Biochemist: A phenylalanine on a loop marks the site on our target, a HIRAN domain-containing protein from Thermodesulfobacteriota. The target sequence is: MKNNVFSPIQTRLTGVTFDDCQANIRKWGCPDIGTYALVREPENPHDPNAVRVSLFGIYEMGYLPRWLAKDIAPQMDAGRTFIAEFICRNEYGAYENIGITVRIVETVG

The starting minibinder is: MSLLELYLLVSREAGKMSRAERKQIRLIADAIEEEGTDDFDEVIDKMEASGDVSPEVVEFLRRQVNQ

A model of the two together, with the target as the first chain:
């Protein structure tokens, strides 16, 4: 029997200064509504493996880092389903951009 | 349809939508939340009339409600 089990992986999101991510992380980044959709961006001119992380698919929180996107994107394109679970906001100071840490898990979809 | 049901619908369908379409749906959801209304058709109609959202996005949302 062959099983391709995806082990959950924790990561900080990238691209958090774009697409209103700063406001979205501050408003929505909490454990109570902490399940995010992964949305493929194969047309992304900077990375054909780009995977966006968005609450309900409409409040952008950031991107998977390139190293993880390289692994996850082909699996998504092959039909596997993943989500991101909120872990914490990464707060560095009043005048610093806020970050976000999530855990990527595979779901049955 | 409730606002939660809209969120769950869009989350399920997000992979089939463009970045621009997802942004327009976000604007609708934000307007509904701000008004605190259950009358989504009224909000959607106003935003279509003002040109804030495209007829294509409106048709998509209306089609999903009728399923």
């Amino acid at each position: 029997m062959k099983n391709n089990v995806f082990s959950p992986i924790q990561t900080r999101l990238t691209g958090v200064t774009f697409d209103d991510c700063q406001a979205n992380i501050r408003k929505w980044g909490c454990p109570d509504i902490g399940t995010y959709a992964l949305v493929r961006e194969p047309e992304n001119p900077h990375d054909p493996n780009a995977v966006r992380v968005s609450l309900f698919g409409i409040y952008e929180m950031g991107y998977l880092p390139r190293w993880l996107a390289k692994d996850i994107a082909p699996q998504m394109d092959a039909g596997r389903t993943f989500i991101a679970e909120f872990i914490c906001r990464n707060e560095y100071g009043a005048y610093e951009n806020i970050g976000i840490t999530v855990r990527i898990v595979e779901t049955v979809g | 349809m409730s606002l939660l049901e809209l969120y769950l619908l869009v989350s399920r369908e997000a992979g089939k939508m463009s970045r621009a379409e997802r942004k327009q749906i976000r604007l609708i959801a934000d307007a509904i939340e701000e008004e605190g209304t259950d009358d989504f058709d009224e909000v959607i109609d106003k935003m279509e009339a003002s040109g804030d959202v495209s007829p294509e996005v409106v048709e998509f949302l209306r089609r999903q409600v009728n399923q």

Structural biologist: That is F56. Every structure and effect here is predicted, and real binding may differ. The binder's first helix lays Y7 against target F56, I58 and Y59. Its second helix forms salt bridges from R19, R22, R26 and E33 to target D19, E60, D20 and K27, respectively.

Biochemist: Before I order Y7R+R19Y, does it hurt binding?

Structural biologist: No, predicted binding improves greatly, making this the reference. Binder R7 lies against target W28 and F56 and hydrogen-bonds to Y59. Y19 trades a salt bridge for packing against target D19, R52 and E60, plausibly relieving repulsion from R52. Target F56 gains binder L4 and L8 as neighbors but loses its backbone hydrogen bond with S11. Either mutation could drive the gain.

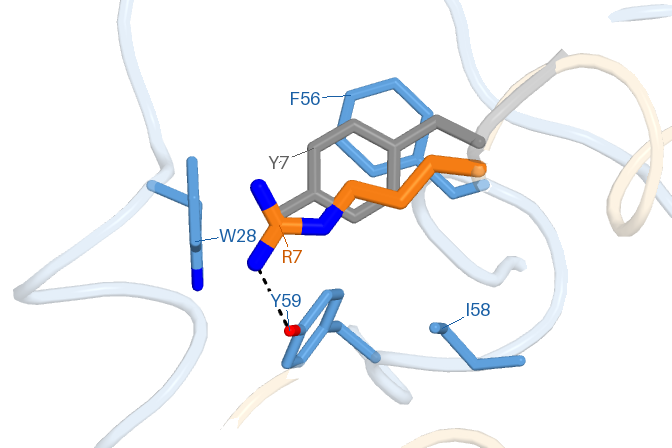
Y7R, with the old side chain gray, the new one orange, and target W28, F56, I58 and Y59 blue. Throughout, dashed lines are the polar contacts of just the one model drawn; the description keeps to bonds found in a majority of the models.

Biochemist: What's the verdict on L8K+R22A?

Structural biologist: Much weaker predicted binding, with no reliable pose. Binder L8 covers target F56, while R22 pairs with target E60 and hydrogen-bonds to the G57 backbone. Alanine can make neither polar link, a likely cost.

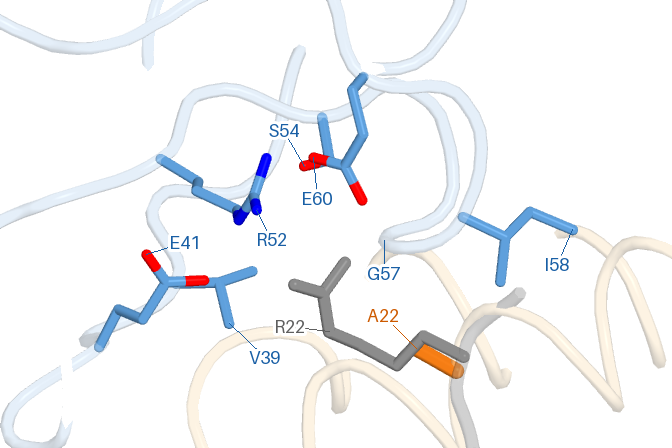
R22A overlaid on the reference pose, near target R52, G57 and E60.

Biochemist: Assess whether A29V+D52L damages binding.

Structural biologist: It doesn't; modelled binding improves, and both mutations join the reference. Binder A29 only grazes the target, whereas the larger valine packs against target I58, although R7 loses its hydrogen bond. Binder loop position 52 makes no lasting contact either way. Hydrophobic packing may explain the gain, but valine's share isn't isolated.

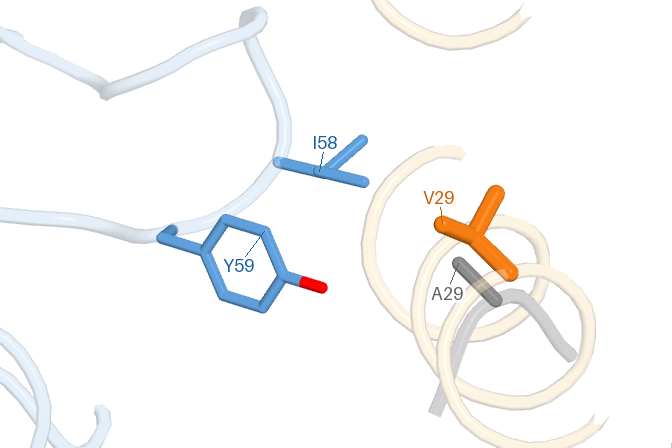
A29V beside target I58 and Y59.

Biochemist: Does R22F+R26H loosen the binder's hold?

Structural biologist: Yes, the predicted hold drops sharply, and the placement becomes uncertain. Phenylalanine cannot reproduce R22's bonds to target G57 and E60. Histidine, shorter and mostly neutral, probably substitutes poorly for R26 along target D20, I58 and Y59.

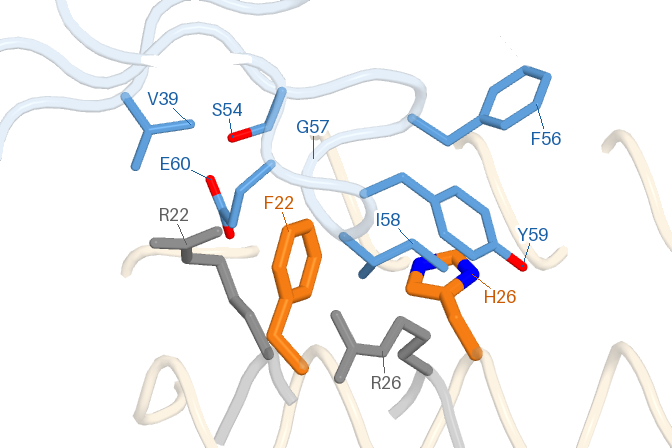
R22F+R26H overlaid on the reference pose, near target G57, I58, Y59 and E60.

Biochemist: Before S11L+D30A goes on the order sheet, does binding suffer?

Structural biologist: Yes, severely in the prediction, which finds no dependable arrangement. Binder S11 sits against target F56, where leucine may be too bulky, and alanine cannot keep D30's hydrogen bond to target Y59.

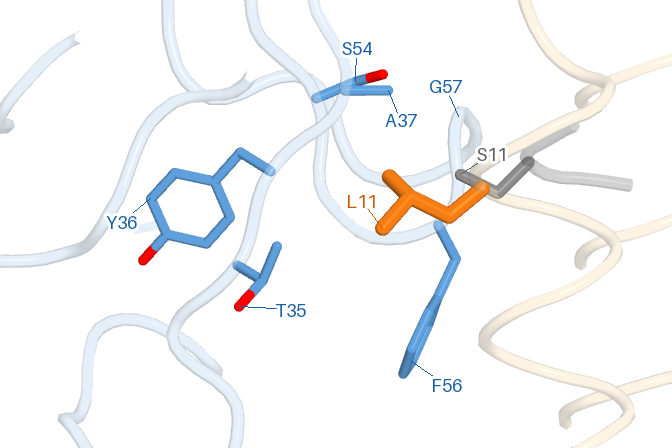
S11L among target A37, S54, F56 and G57.

Biochemist: What's the binding verdict on L8N+R26T?

Structural biologist: Strongly unfavorable as computed, with no convincing pose. Binder L8 rests on target F56, and R26 stretches along I58 and Y59 while pairing with D20. Short polar replacements probably cover those surfaces poorly.

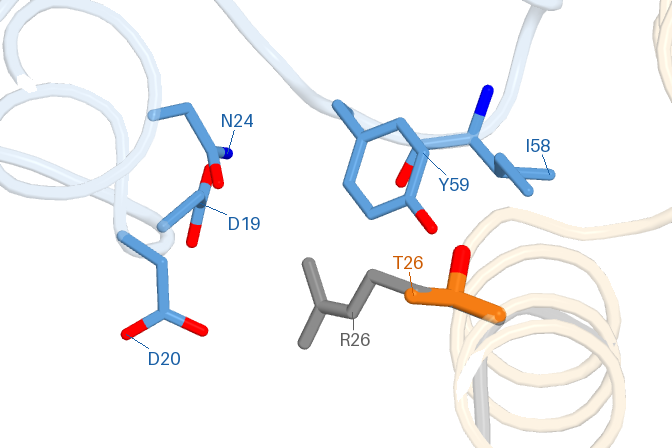
R26T overlaid on the reference pose, near target D20, I58 and Y59.

Biochemist: Assess whether L8Q+S11P harms binding.

Structural biologist: It does; expected binding falls steeply, and the docking is unresolved. Both original residues touch target F56. Glutamine adds polarity there, and proline may distort the binder's first helix.

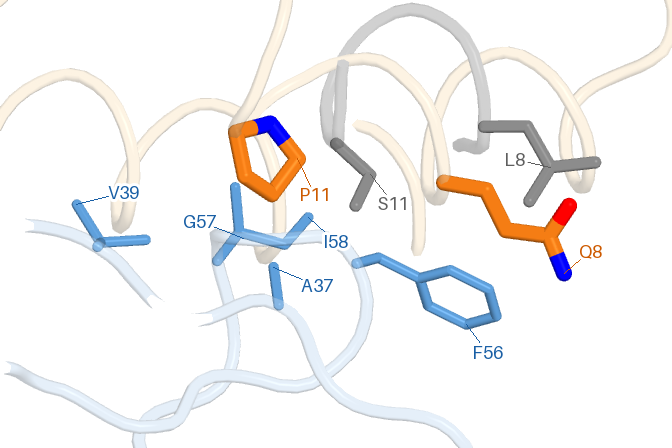
L8Q+S11P overlaid on the reference pose, near target F56, G57 and I58.

Biochemist: Does R22Q+E33Q reduce the hold?

Structural biologist: Yes, the modelled hold is far weaker, without a trustworthy pose. Binder E33 only brushes target K27 and W28 in the reference, so I suspect position 22, where neutral glutamine cannot form the salt bridge to target E60.

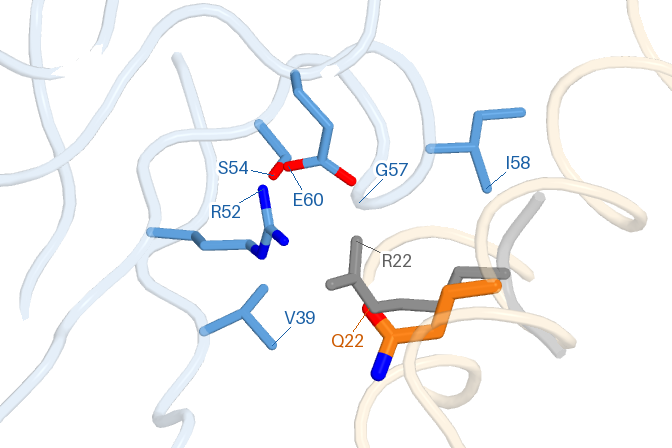
R22Q overlaid on the reference pose, near target R52, G57 and E60.

Biochemist: If I order L8E+R26K, am I giving up binding?

Structural biologist: No, it's predicted to be essentially neutral, so the reference stays. Binder E8 largely withdraws from target F56. K26 loses the salt bridge to target D20 but still lies along I58 and Y59, and binder Y19 gains a hydrogen bond to target D19. Neither lost contact looks indispensable.

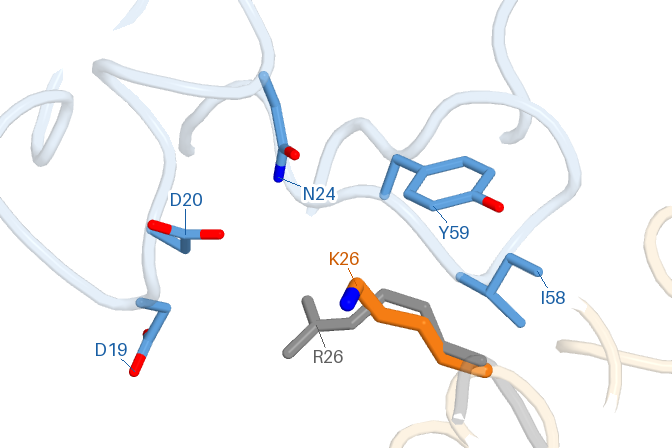
R26K beside target D20, I58 and Y59.

Biochemist: What's the verdict on L8K+G15D?

Structural biologist: Unfavorable: weaker predicted binding. Binder K8 lets go of target F56, and D15, like glycine, scarcely reaches target V39. Binder R7 gains packing with target W28, and Y19 a hydrogen bond to target D19. Since the glutamate variant tolerates less F56 contact, these contacts don't fully explain the decline.

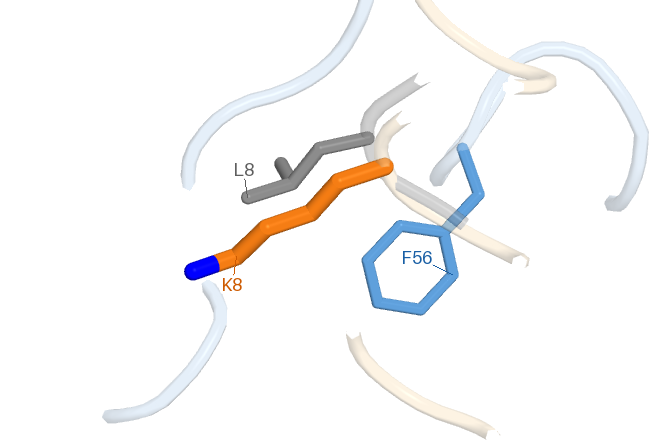
L8K beside target F56.

Biochemist: Assess whether S11A+R26I damages binding.

Structural biologist: It does, heavily, in a prediction that yields no settled pose. Alanine removes the binder's hydroxyl near target F56. Branched, uncharged isoleucine may fit along target I58 and Y59 less well than a long, flexible arginine or lysine.

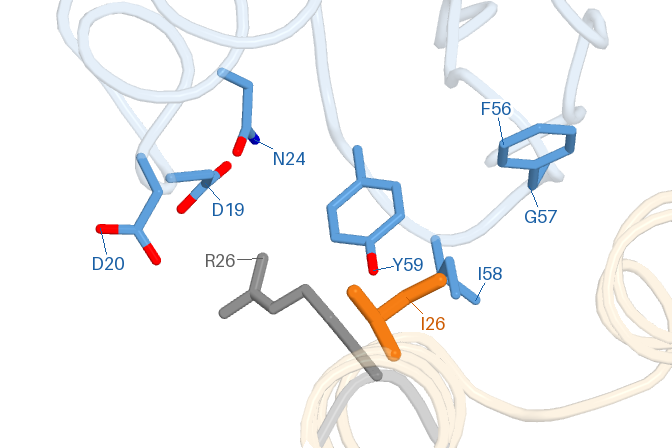
R26I overlaid on the reference pose, near target D20, I58 and Y59.

Biochemist: Does L8M+R22A weaken the grip?

Structural biologist: Yes, the computed grip is much weaker and the placement unreliable. Methionine keeps a hydrophobic side chain available for target F56, which again points toward the loss of R22's bonds to target G57 and E60.

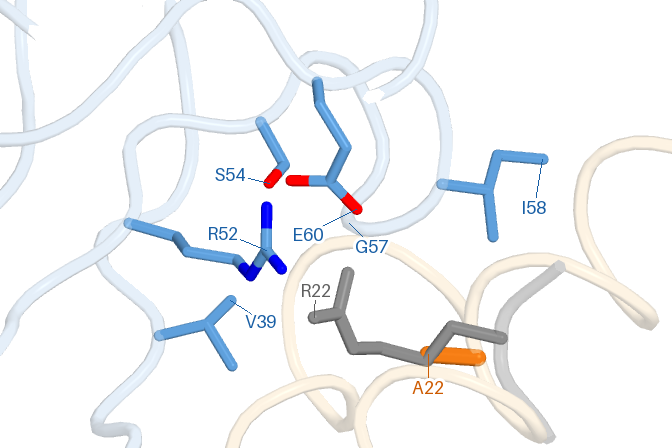
R22A overlaid on the reference pose, near target V39, G57 and E60.

Biochemist: Before I order A14N+E33I, does it hurt?

Structural biologist: Yes, predicted binding suffers badly, with no clear pose. Binder A14 nestles against target G57, where asparagine may not fit. Isoleucine also removes a negative charge near target K27, and I can't separate those effects.

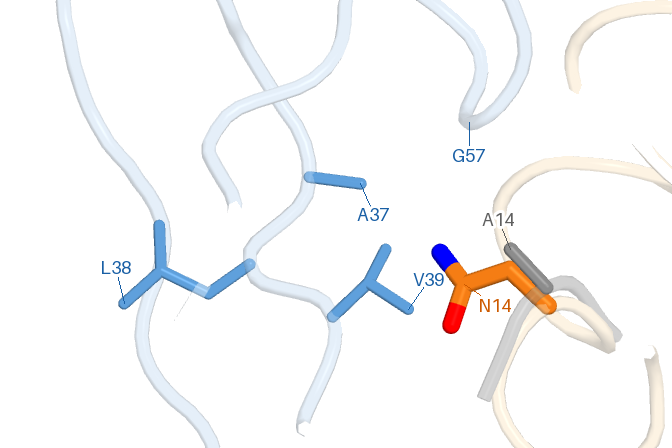
A14N among target A37, L38, V39 and G57.

Biochemist: Your verdict on S11N+V29Y?

Structural biologist: Far weaker expected binding, and no credible docking. Binder S11 and V29 pack against target F56 and I58, respectively, so enlarging them may crowd the interface.

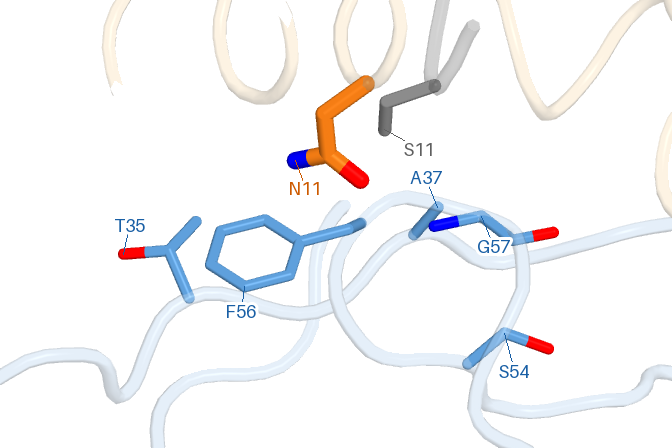
S11N among target A37, S54, F56 and G57.

Biochemist: Assess whether G15P+R26K impairs binding.

Structural biologist: It doesn't; predicted binding improves, and this becomes the reference. Proline's ring meets target V39 and G57, where glycine offers little. K26 again keeps target I58 and Y59 while releasing D20. Binder R7 regains target W28 and its hydrogen bond to Y59, V10 reaches target I58, and D30 stops packing against Y59. Since the other R26K variant is neutral, proline is the likelier contributor, though neither mutation appears alone.

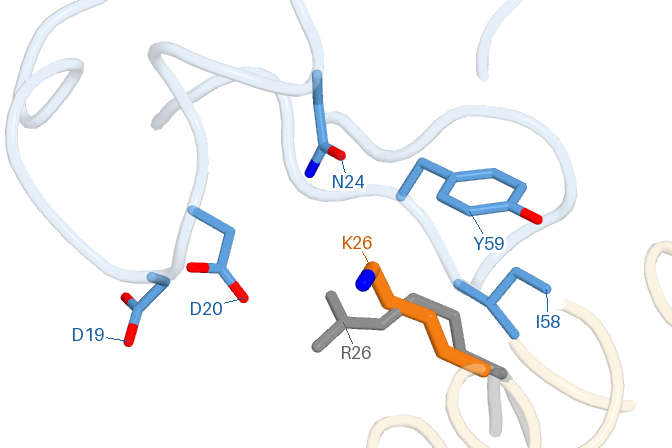
R26K near target D20, N24, I58 and Y59.

Biochemist: Does Y19K+V29W reduce the hold?

Structural biologist: Yes, the modelled hold is greatly reduced. Binder K19 forms a salt bridge with target D19 but gives up tyrosine's packing and puts positive charge near R52. W29 spreads across target F56, I58 and Y59, and R22 also touches I58. However, binder P15 loses target G57, and D30 loses its hydrogen bond to Y59. Repulsion and crowding could both contribute.

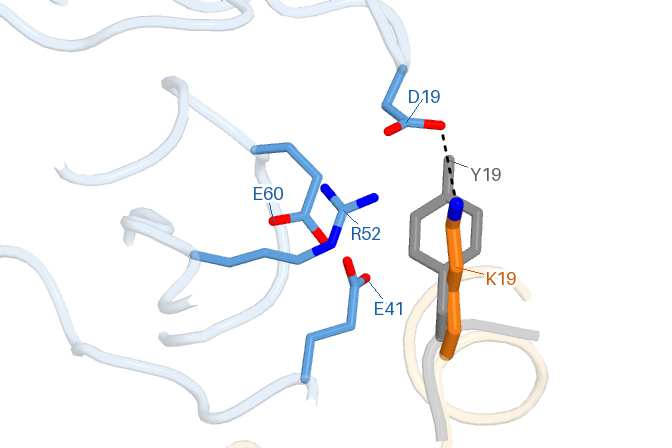
Y19K among target D19, E41, R52 and E60.

Biochemist: Which design comes out best overall?

Structural biologist: Y7R+G15P+R19Y+R26K+A29V+D52L, with a confidently modelled interface and far better predicted binding than the start. Its sequence is: MSLLELRLLVSREAPKMSYAERKQIKLIVDAIEEEGTDDFDEVIDKMEASGLVSPEVVEFLRRQVNQ

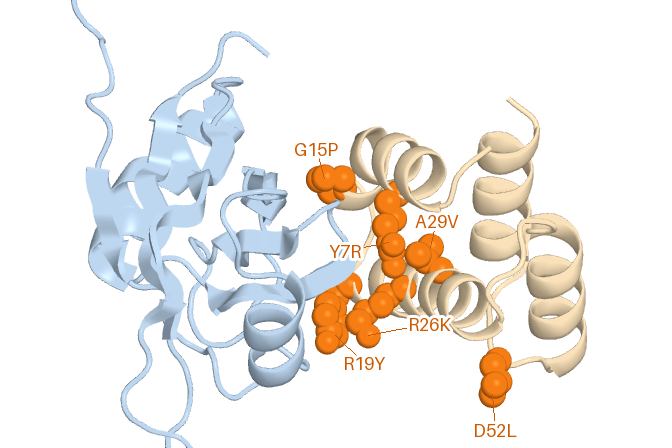
The final complex, with the target pale blue, the binder pale orange and side chains changed from the start as orange spheres.

Biochemist: What does this target want from a binder?

Structural biologist: The predictions favor two helices closely surrounding the target's F56 to Y59 stretch. Binder L4, R7, L8 and S11 cover F56; A14 and P15 meet G57; and V10, I25, K26 and V29 cover I58. Among the polar links, binder R7 and D30 hydrogen-bond to target Y59, R22 ties into G57 and E60, and E33 pairs with K27.

On the binder, they favor arginine at 22, tyrosine over a positive charge at 19, a long basic side chain at 26, and compact residues at the close contacts: serine at 11, alanine at 14, proline at 15 and valine at 29. They disfavor variants that replace R22 or S11, put histidine, threonine or isoleucine at 26, or put an aromatic ring at 29. Because the mutations come in pairs, each single-position preference remains an inference.